# Mutating a minibinder against a CRAL/TRIO domain protein

The target is a CRAL/TRIO N-terminal domain-containing protein from Pentapetalae.

Target sequence: MGSNEKDGGRVEAIEDQQSLESNEIEKSKVGIMRALVEREDPSSKEVDDFMIRRFLRARDHDIEKASTLFLKYLSWKKSFMPNGSISESEIPRELAQNKLFMQGVDKKGRPIVVTYGGRHKHIKLEEFKRFVVYTLEKICARMPAGHESFIHCRSRRMGICQ

Starting binder: MSLKELKENARNAIRNGDKEGYQEAARKIREKYKNSNYELLYRVALSFIYQFMQRGMMEEAVELLEFYIIQ

The predicted pose of the binder on its target:
């Protein structure tokens, strides 16, 4: 199958086939891991494949290690946010600092996060911890499926950071 | 040791699950900049926390905030 590139059609097709095969292998492992995790913790039934895939990648696609890691994460999450999420009413003073904004996505689909670090003021550790988790879950929810790249963090005075 | 080197040490330690390693790197960064550049400390903290999140290490991320970043 050809491509839009002049000489890259055959190369692009080969890379696409390899990516498809790698994708299919990962899909199989996602299914196996999902079954293991759901058996151990039925509350995980609503977890999407992106989350499963993220944990698999974090442990080099070792299903058992990834499953252990994911179950540990679920246990921590239940303790840290018993209502399943962090509400804005739990973090009002952190939100009022206006120090972090999500500004769409870049050309590769990565969320752009703009921070104004000079606005940061320490108030309460427990609220700050929840603000950080709240922010990261919002960022994670906006990431395209299968994207592993860094978020693009931009300071007011700096460009995209790693 | 430069900020670049400290950030690289932290990244490797997080990847490897080396708790003593990433705690030491975070401590050194905090001590170097705590009186001069809070914007840098905030940005570095977010970067470390994001790396923990990508690896499913949220409890470790929250622990690092308690231990090294908030004073």
């Amino acid at each position: 199958m050809g491509s839009n590139e002049k000489d890259g059609g055959r190369v692009e097709a080969i890379e696409d086939q390899q990516s498809l095969e790698s994708n299919e292998i990962e899909k199989s492992k996602v299914g196996i891991m999902r079954a293991l995790v759901e058996r151990e913790d039925p509350s995980s039934k609503e977890v999407d494949d992106f989350m499963i895939r993220r944990f698999l990648r974090a442990r080099d696609h070792d299903i058992e290690k990834a499953s252990t890691l994911f179950l540990k994460y679920l246990s921590w999450k239940k303790s840290f946010m018993p209502n399943g999420s962090i509400s804005e009413s739990e973090i009002p003073r952190e939100l009022a600092q206006n120090k972090l904004f999500m500004q769409g996505v870049d050309k590769k689909g990565r969320p752009i996060v703009v921070t104004y670090g000079g606005r940061h003021k320490h108030i309460k550790l427990e609220e700050f911890k929840r603000f950080v988790v709240y922010t990261l879950e919002k960022i994670c929810a906006r990431m395209p499926a299968g994207h592993e790249s860094f978020i693009h963090c931009r300071s007011r005075r700096m460009g995209i950071c790693q | 040791m430069s900020l670049k080197e400290l950030k690289e040490n932290a990244r490797n330690a997080i990847r490897n699950g080396d708790k003593e390693g990433y705690q030491e790197a975070a401590r050194k960064i905090r001590e170097k900049y705590k009186n001069s550049n809070y914007e840098l400390l905030y940005r570095v903290a977010l970067s470390f926390i994001y790396q923990f999140m990508q690896r499913g290490m949220m409890e470790e991320a929250v622990e690092l905030l308690e231990f090294y970043i908030i004073q």

Structures and outcomes alike come from computer prediction; nothing here is measured in an assay.

## 1. I49->R

Binder I49, in helix 3, rests against target V132 and L136. What happens if it becomes arginine?

The mutation is predicted to be very harmful, and the binder can no longer be placed reliably. This hydrophobic patch probably offers nothing to compensate a buried charge.

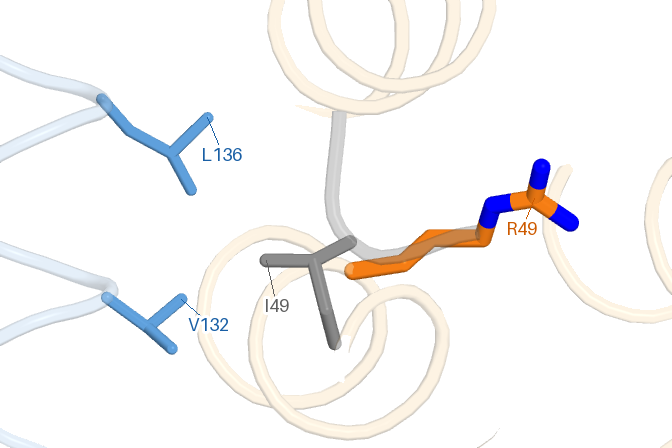
I49->R laid onto the earlier pose near target V132 and L136, with the old side chain gray, the new one orange and target residues blue. Throughout, dashed lines are the polar contacts of just the one model drawn; the discussion ignores those that don't recur across predictions.

## 2. Q71->T

The binder's last residue, Q71, makes no consistent contact with the target. Does threonine change anything?

The predicted effect is neutral, so the starting design stays. Threonine grazes target H122, and binder Y50 loses its hydrogen bond to the backbone of target S149, apparently at little cost.

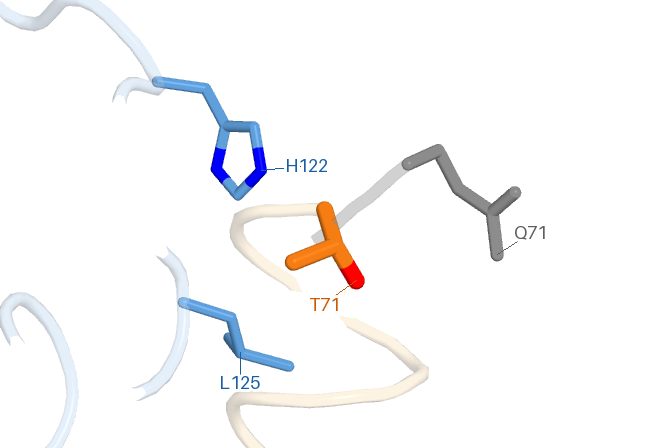
Q71->T with target H122 and L125.

## 3. Y42->N

In helix 3, binder Y42 nestles among target K99, T115, G117, H120 and F128. How does asparagine fare there?

The calculation disfavors it and yields no dependable pose. A small polar amide probably cannot fill the space the ring occupies.

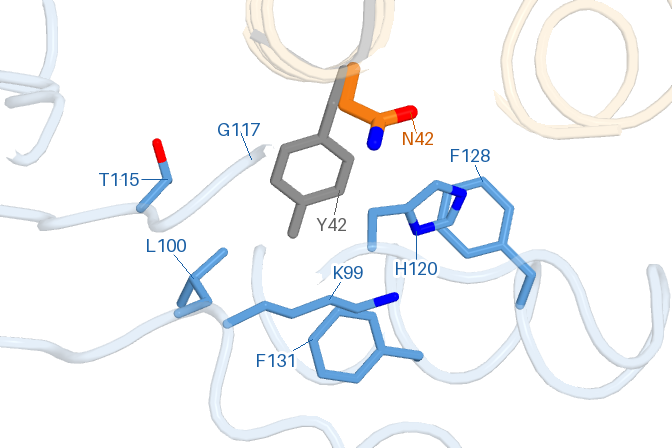
Y42->N superimposed on the earlier pose, near target K99, T115, H120 and F128.

## 4. E59->K

Binder E59, in helix 4, lies against target W76. What if lysine reverses its charge?

This is predicted to be harmless, though no gain, and it is not kept. Lysine still touches target W76, while binder E60 loses its salt bridge to target K72 and binder Y50 its hydrogen bond to target S149. The contact with tryptophan may rely on the methylene groups that both side chains share.

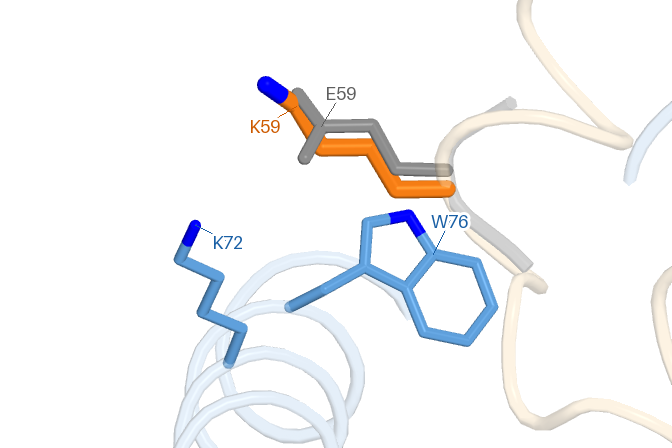
E59->K with target K72 and W76.

## 5. E59->Y

What about tyrosine in place of binder E59, putting a ring beside target W76?

The modelled interface deteriorates sharply. No trustworthy pose emerges, so contacts cannot say why; the rigid ring may fit poorly where a flexible chain can adapt.

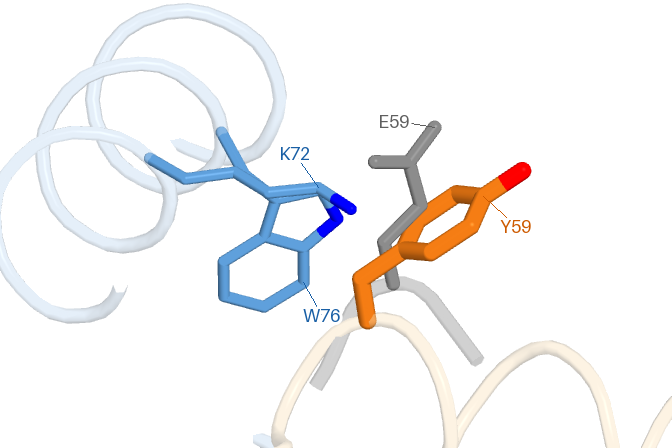
E59->Y with target K72 and W76.

## 6. E66->I

Binder E66, in helix 4, touches target L125 and forms a salt bridge with target K129, but sits near the like charge of target E126. What does uncharged isoleucine do?

The predicted effect is strongly negative, leaving the binder's placement uncertain. The salt bridge may outweigh the repulsion, and a beta-branched residue may also suit the helix less well.

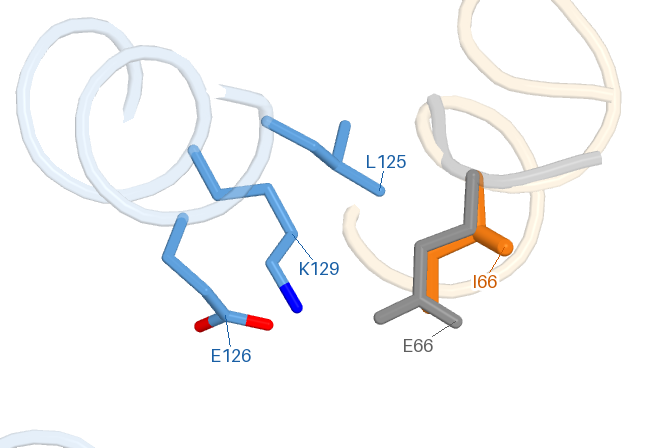
E66->I laid onto the earlier pose, with target L125, E126 and K129.

## 7. I70->P

In the binder's tail, I70 contacts target H122, L125 and F128. What follows from putting proline there?

The modelled interface improves greatly, and this variant becomes the best design so far. The backbone of P70 hydrogen-bonds to target H122, while binder I69 takes up the contact with target L125. Hydrogen bonds also appear between binder Y42 and target T115, and between binder R55 and target R59 through the backbone. Proline restricts backbone rotation, so it may hold the tail in a shape that seats the whole binder better.

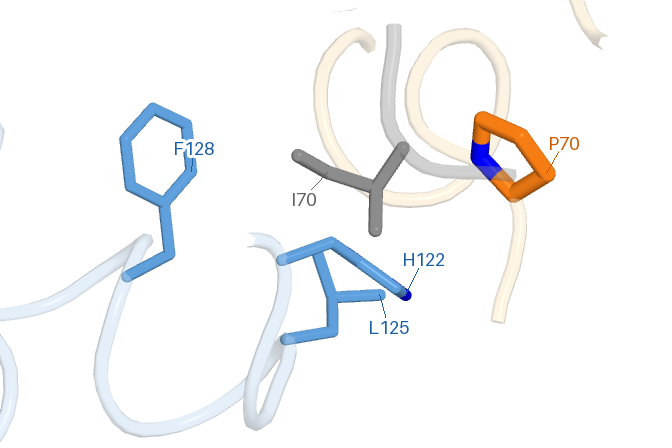
I70->P with target H122, L125 and F128.

## 8. R55->Q

Binder R55, ending helix 3, makes that backbone hydrogen bond to target R59, but brings two positive charges close. How does neutral glutamine compare?

It is strongly disfavored by the calculation. Yet the hydrogen bond survives, binder Y50 gains contact with target L136 and I139, and binder I69 reaches target H122. The contacts do not explain this result.

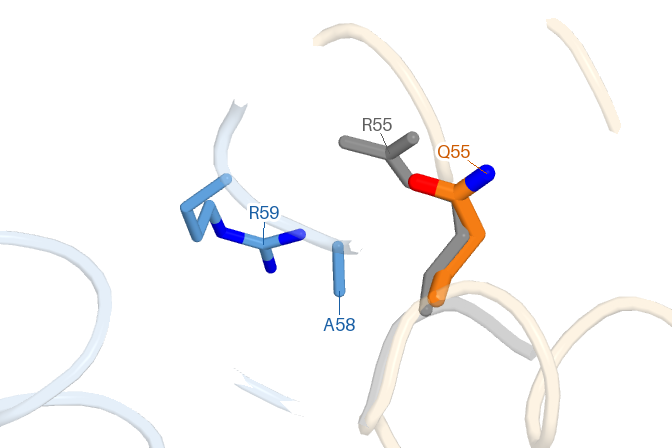
R55->Q with target A58 and R59.

## 9. Y42->F

Binder Y42 now both fills its pocket and hydrogen-bonds to target T115. What happens with phenylalanine, which lacks the hydroxyl?

The mutation is predicted to be harmful. The ring keeps most neighbors, trading target G117 for F131, but the hydrogen bond goes, as does one from binder E39 to the backbone of target G118. The hydroxyl probably helps position the ring.

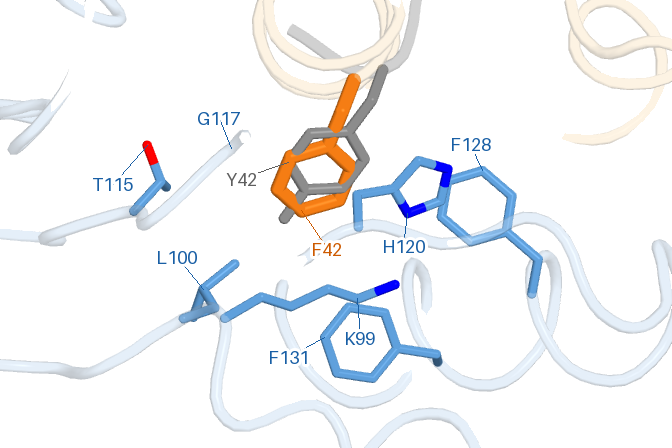
Y42->F with target K99, T115, H120, F128 and F131.

## 10. E59->V

Return to binder E59, beside target W76. How does a small hydrophobic valine fare?

The predicted effect is strongly negative, with no reliable pose to inspect. Since lysine is tolerated while tyrosine and valine are not, the position may need a flexible, helix-friendly residue carrying either charge.

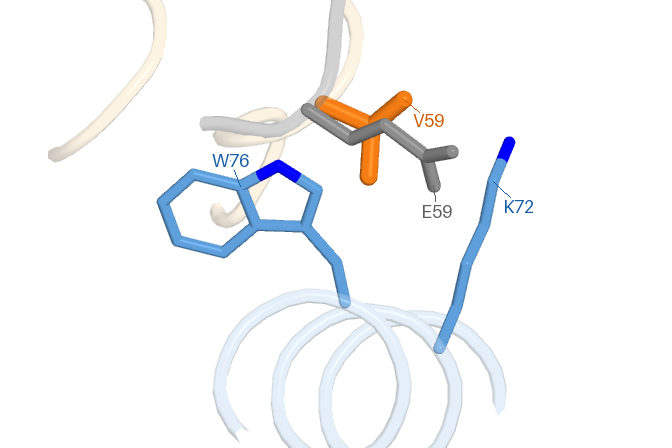
E59->V with target K72 and W76.

## 11. L65->F

Binder L65, in helix 4, leans on target F128 and K129. What does the larger phenylalanine bring?

The modelled interface deteriorates badly. The ring meets target F128 and V132, but the binder shifts, losing its hydrogen bonds to target T115 and R59 and the contact between binder I69 and target L125. The extra bulk probably pushes it out of its seat.

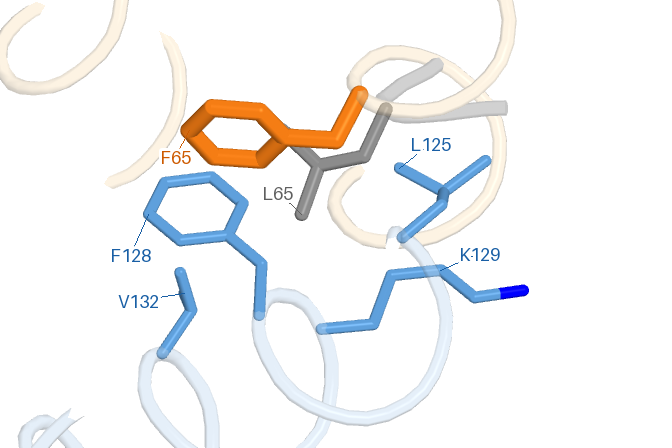
L65->F with target L125, F128, K129 and V132.

## 12. M53->E

In helix 3, binder M53 sits against target L136 and C140. What if it becomes glutamate?

The calculation disfavors this variant. Glutamate forms a salt bridge and a backbone hydrogen bond with target R54, but leaves both nonpolar partners. The new charge pair apparently does not repay the lost packing.

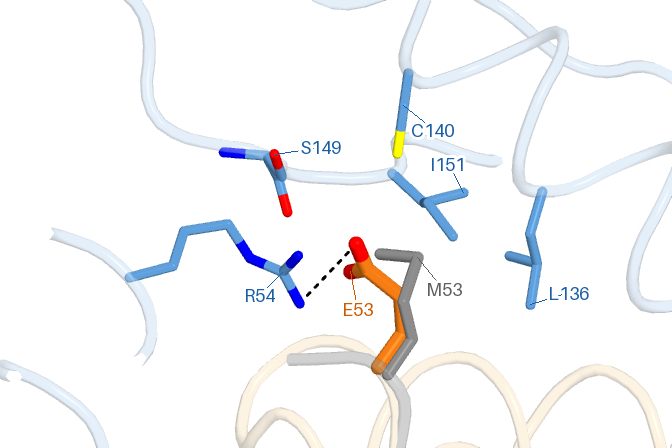
M53->E with target R54, L136 and C140.

## 13. Y42->L

Binder Y42 spans target K99, T115, G117, H120 and F128. How does leucine, hydrophobic but not aromatic, compare?

Its predicted effect is negative. Of those neighbors it keeps only T115 and F128, without the hydrogen bond, and binder E39 moves from target G118 to S155. Together with asparagine and phenylalanine, this suggests that the pocket prefers both ring and hydroxyl.

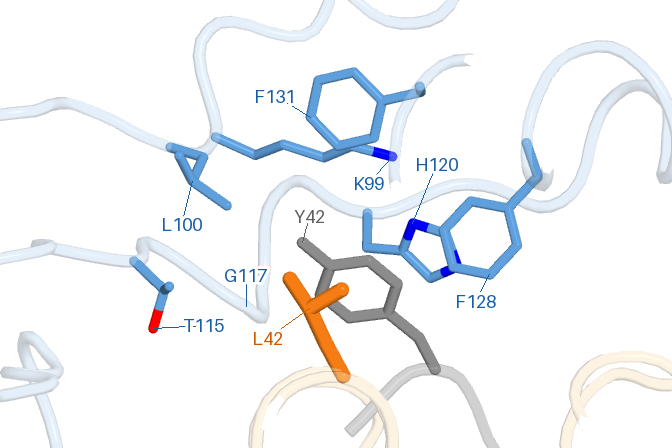
Y42->L with target K99, T115, H120 and F128.

## 14. L65->T

What if binder L65, against target F128 and K129, shrinks to threonine?

This is predicted to be very harmful. Threonine reaches only target F128, and the binder's hydrogen bonds to target T115 and R59 again disappear. With both a larger and a smaller replacement disfavored, leucine looks like a well-sized hydrophobic spacer.

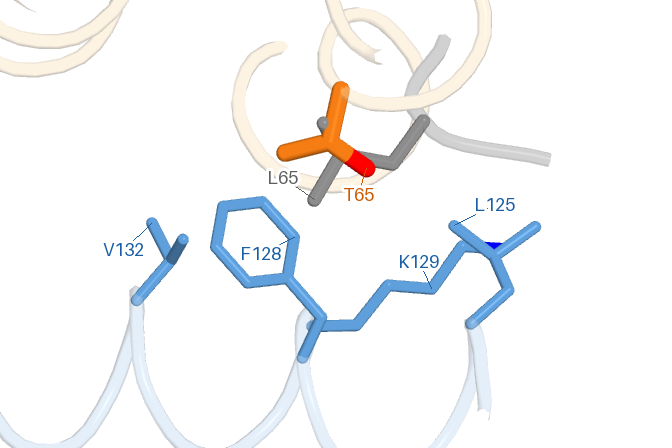
L65->T with target L125, F128, K129 and V132.

## 15. P70->L

Binder P70 holds target H122 through a backbone hydrogen bond. What does leucine do to the tail?

The calculation strongly disfavors it. Leucine touches target L125, but the bond to H122 is lost, along with that between binder Y42 and target T115. Both leucine and isoleucine trail proline, suggesting that backbone shape matters more here than hydrophobic bulk.

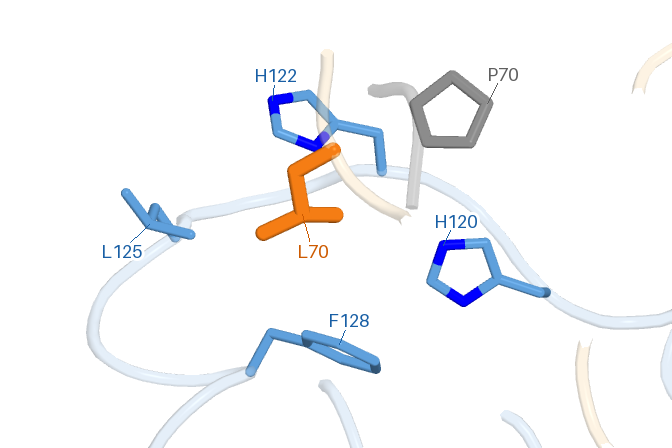
P70->L with the old binder laid onto the new pose, near target H120, H122, L125 and F128.

## 16. G56->L

Binder G56, in the loop between helices 3 and 4, only brushes target F55, A58 and L69. What happens when it becomes leucine?

The mutation is predicted to be helpful and joins P70 in the best design so far. Leucine settles against target R54, F55 and A58, and binder M53 gains target I151, although binder E39 loses its hydrogen bond to target G118. The side chain probably covers surface that glycine leaves exposed.

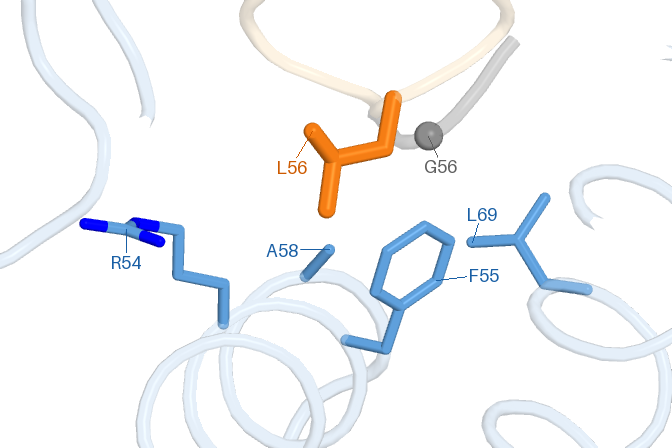
G56->L with target R54, F55, A58 and L69.

## 17. M53->D

Binder M53 now lies against target L136 and I151. How does aspartate fare?

The modelled interface deteriorates greatly, so methionine stays. Aspartate hydrogen-bonds to target S149 but gives up both hydrophobic contacts, and binder Y50 and R55 lose their hydrogen bonds to target I151 and R59, respectively. As with glutamate, a polar contact seems a poor exchange for nonpolar packing.

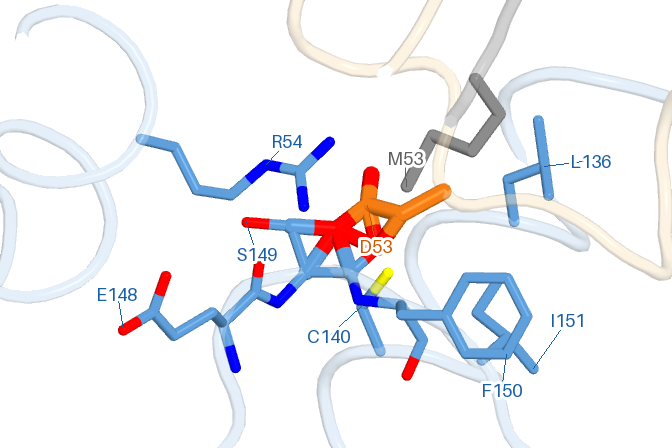
M53->D with target L136, S149 and I151.

## What this target wants from a binder

The best design overall carries I70->P and G56->L, and the calculation favors it strongly over the start.

Final binder: MSLKELKENARNAIRNGDKEGYQEAARKIREKYKNSNYELLYRVALSFIYQFMQRLMMEEAVELLEFYIPQ

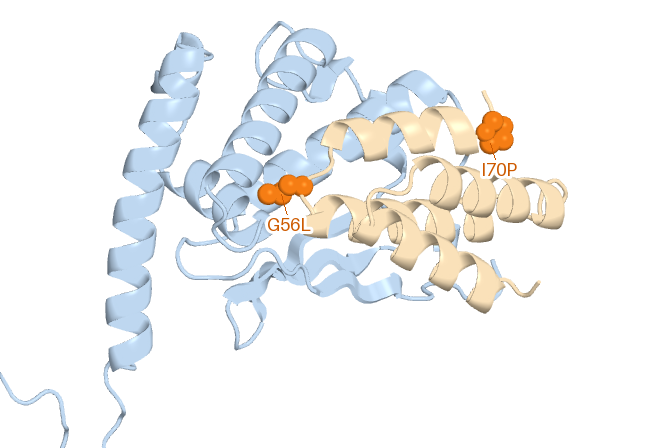
The final complex, with the target pale blue, the binder pale orange and the changed side chains, L56 and P70, as orange spheres.

The predictions favor a hydrophobic face on binder helices 3 and 4. That means isoleucine at 49 against target V132 and L136, methionine at 53 against target L136 and I151, and leucine at 65 against target F128. Binder position 42 does best with tyrosine, whose ring fills a pocket while its hydroxyl reaches target T115.

Around this core, they favor leucine at binder position 56, covering target F55 and A58, and proline at binder position 70, probably to shape the tail beside target H122. They also favor keeping the binder's E66, paired with target K129, and a flexible charged residue at its position 59. Binder R55 is preferred over glutamine for reasons that remain unclear, while position 71 tolerates threonine.

In the binder, the predictions argue against arginine at 49, acids at 53, resizing 65, and tyrosine or valine at 59. They also caution against removing a charge merely because a like charge lies nearby.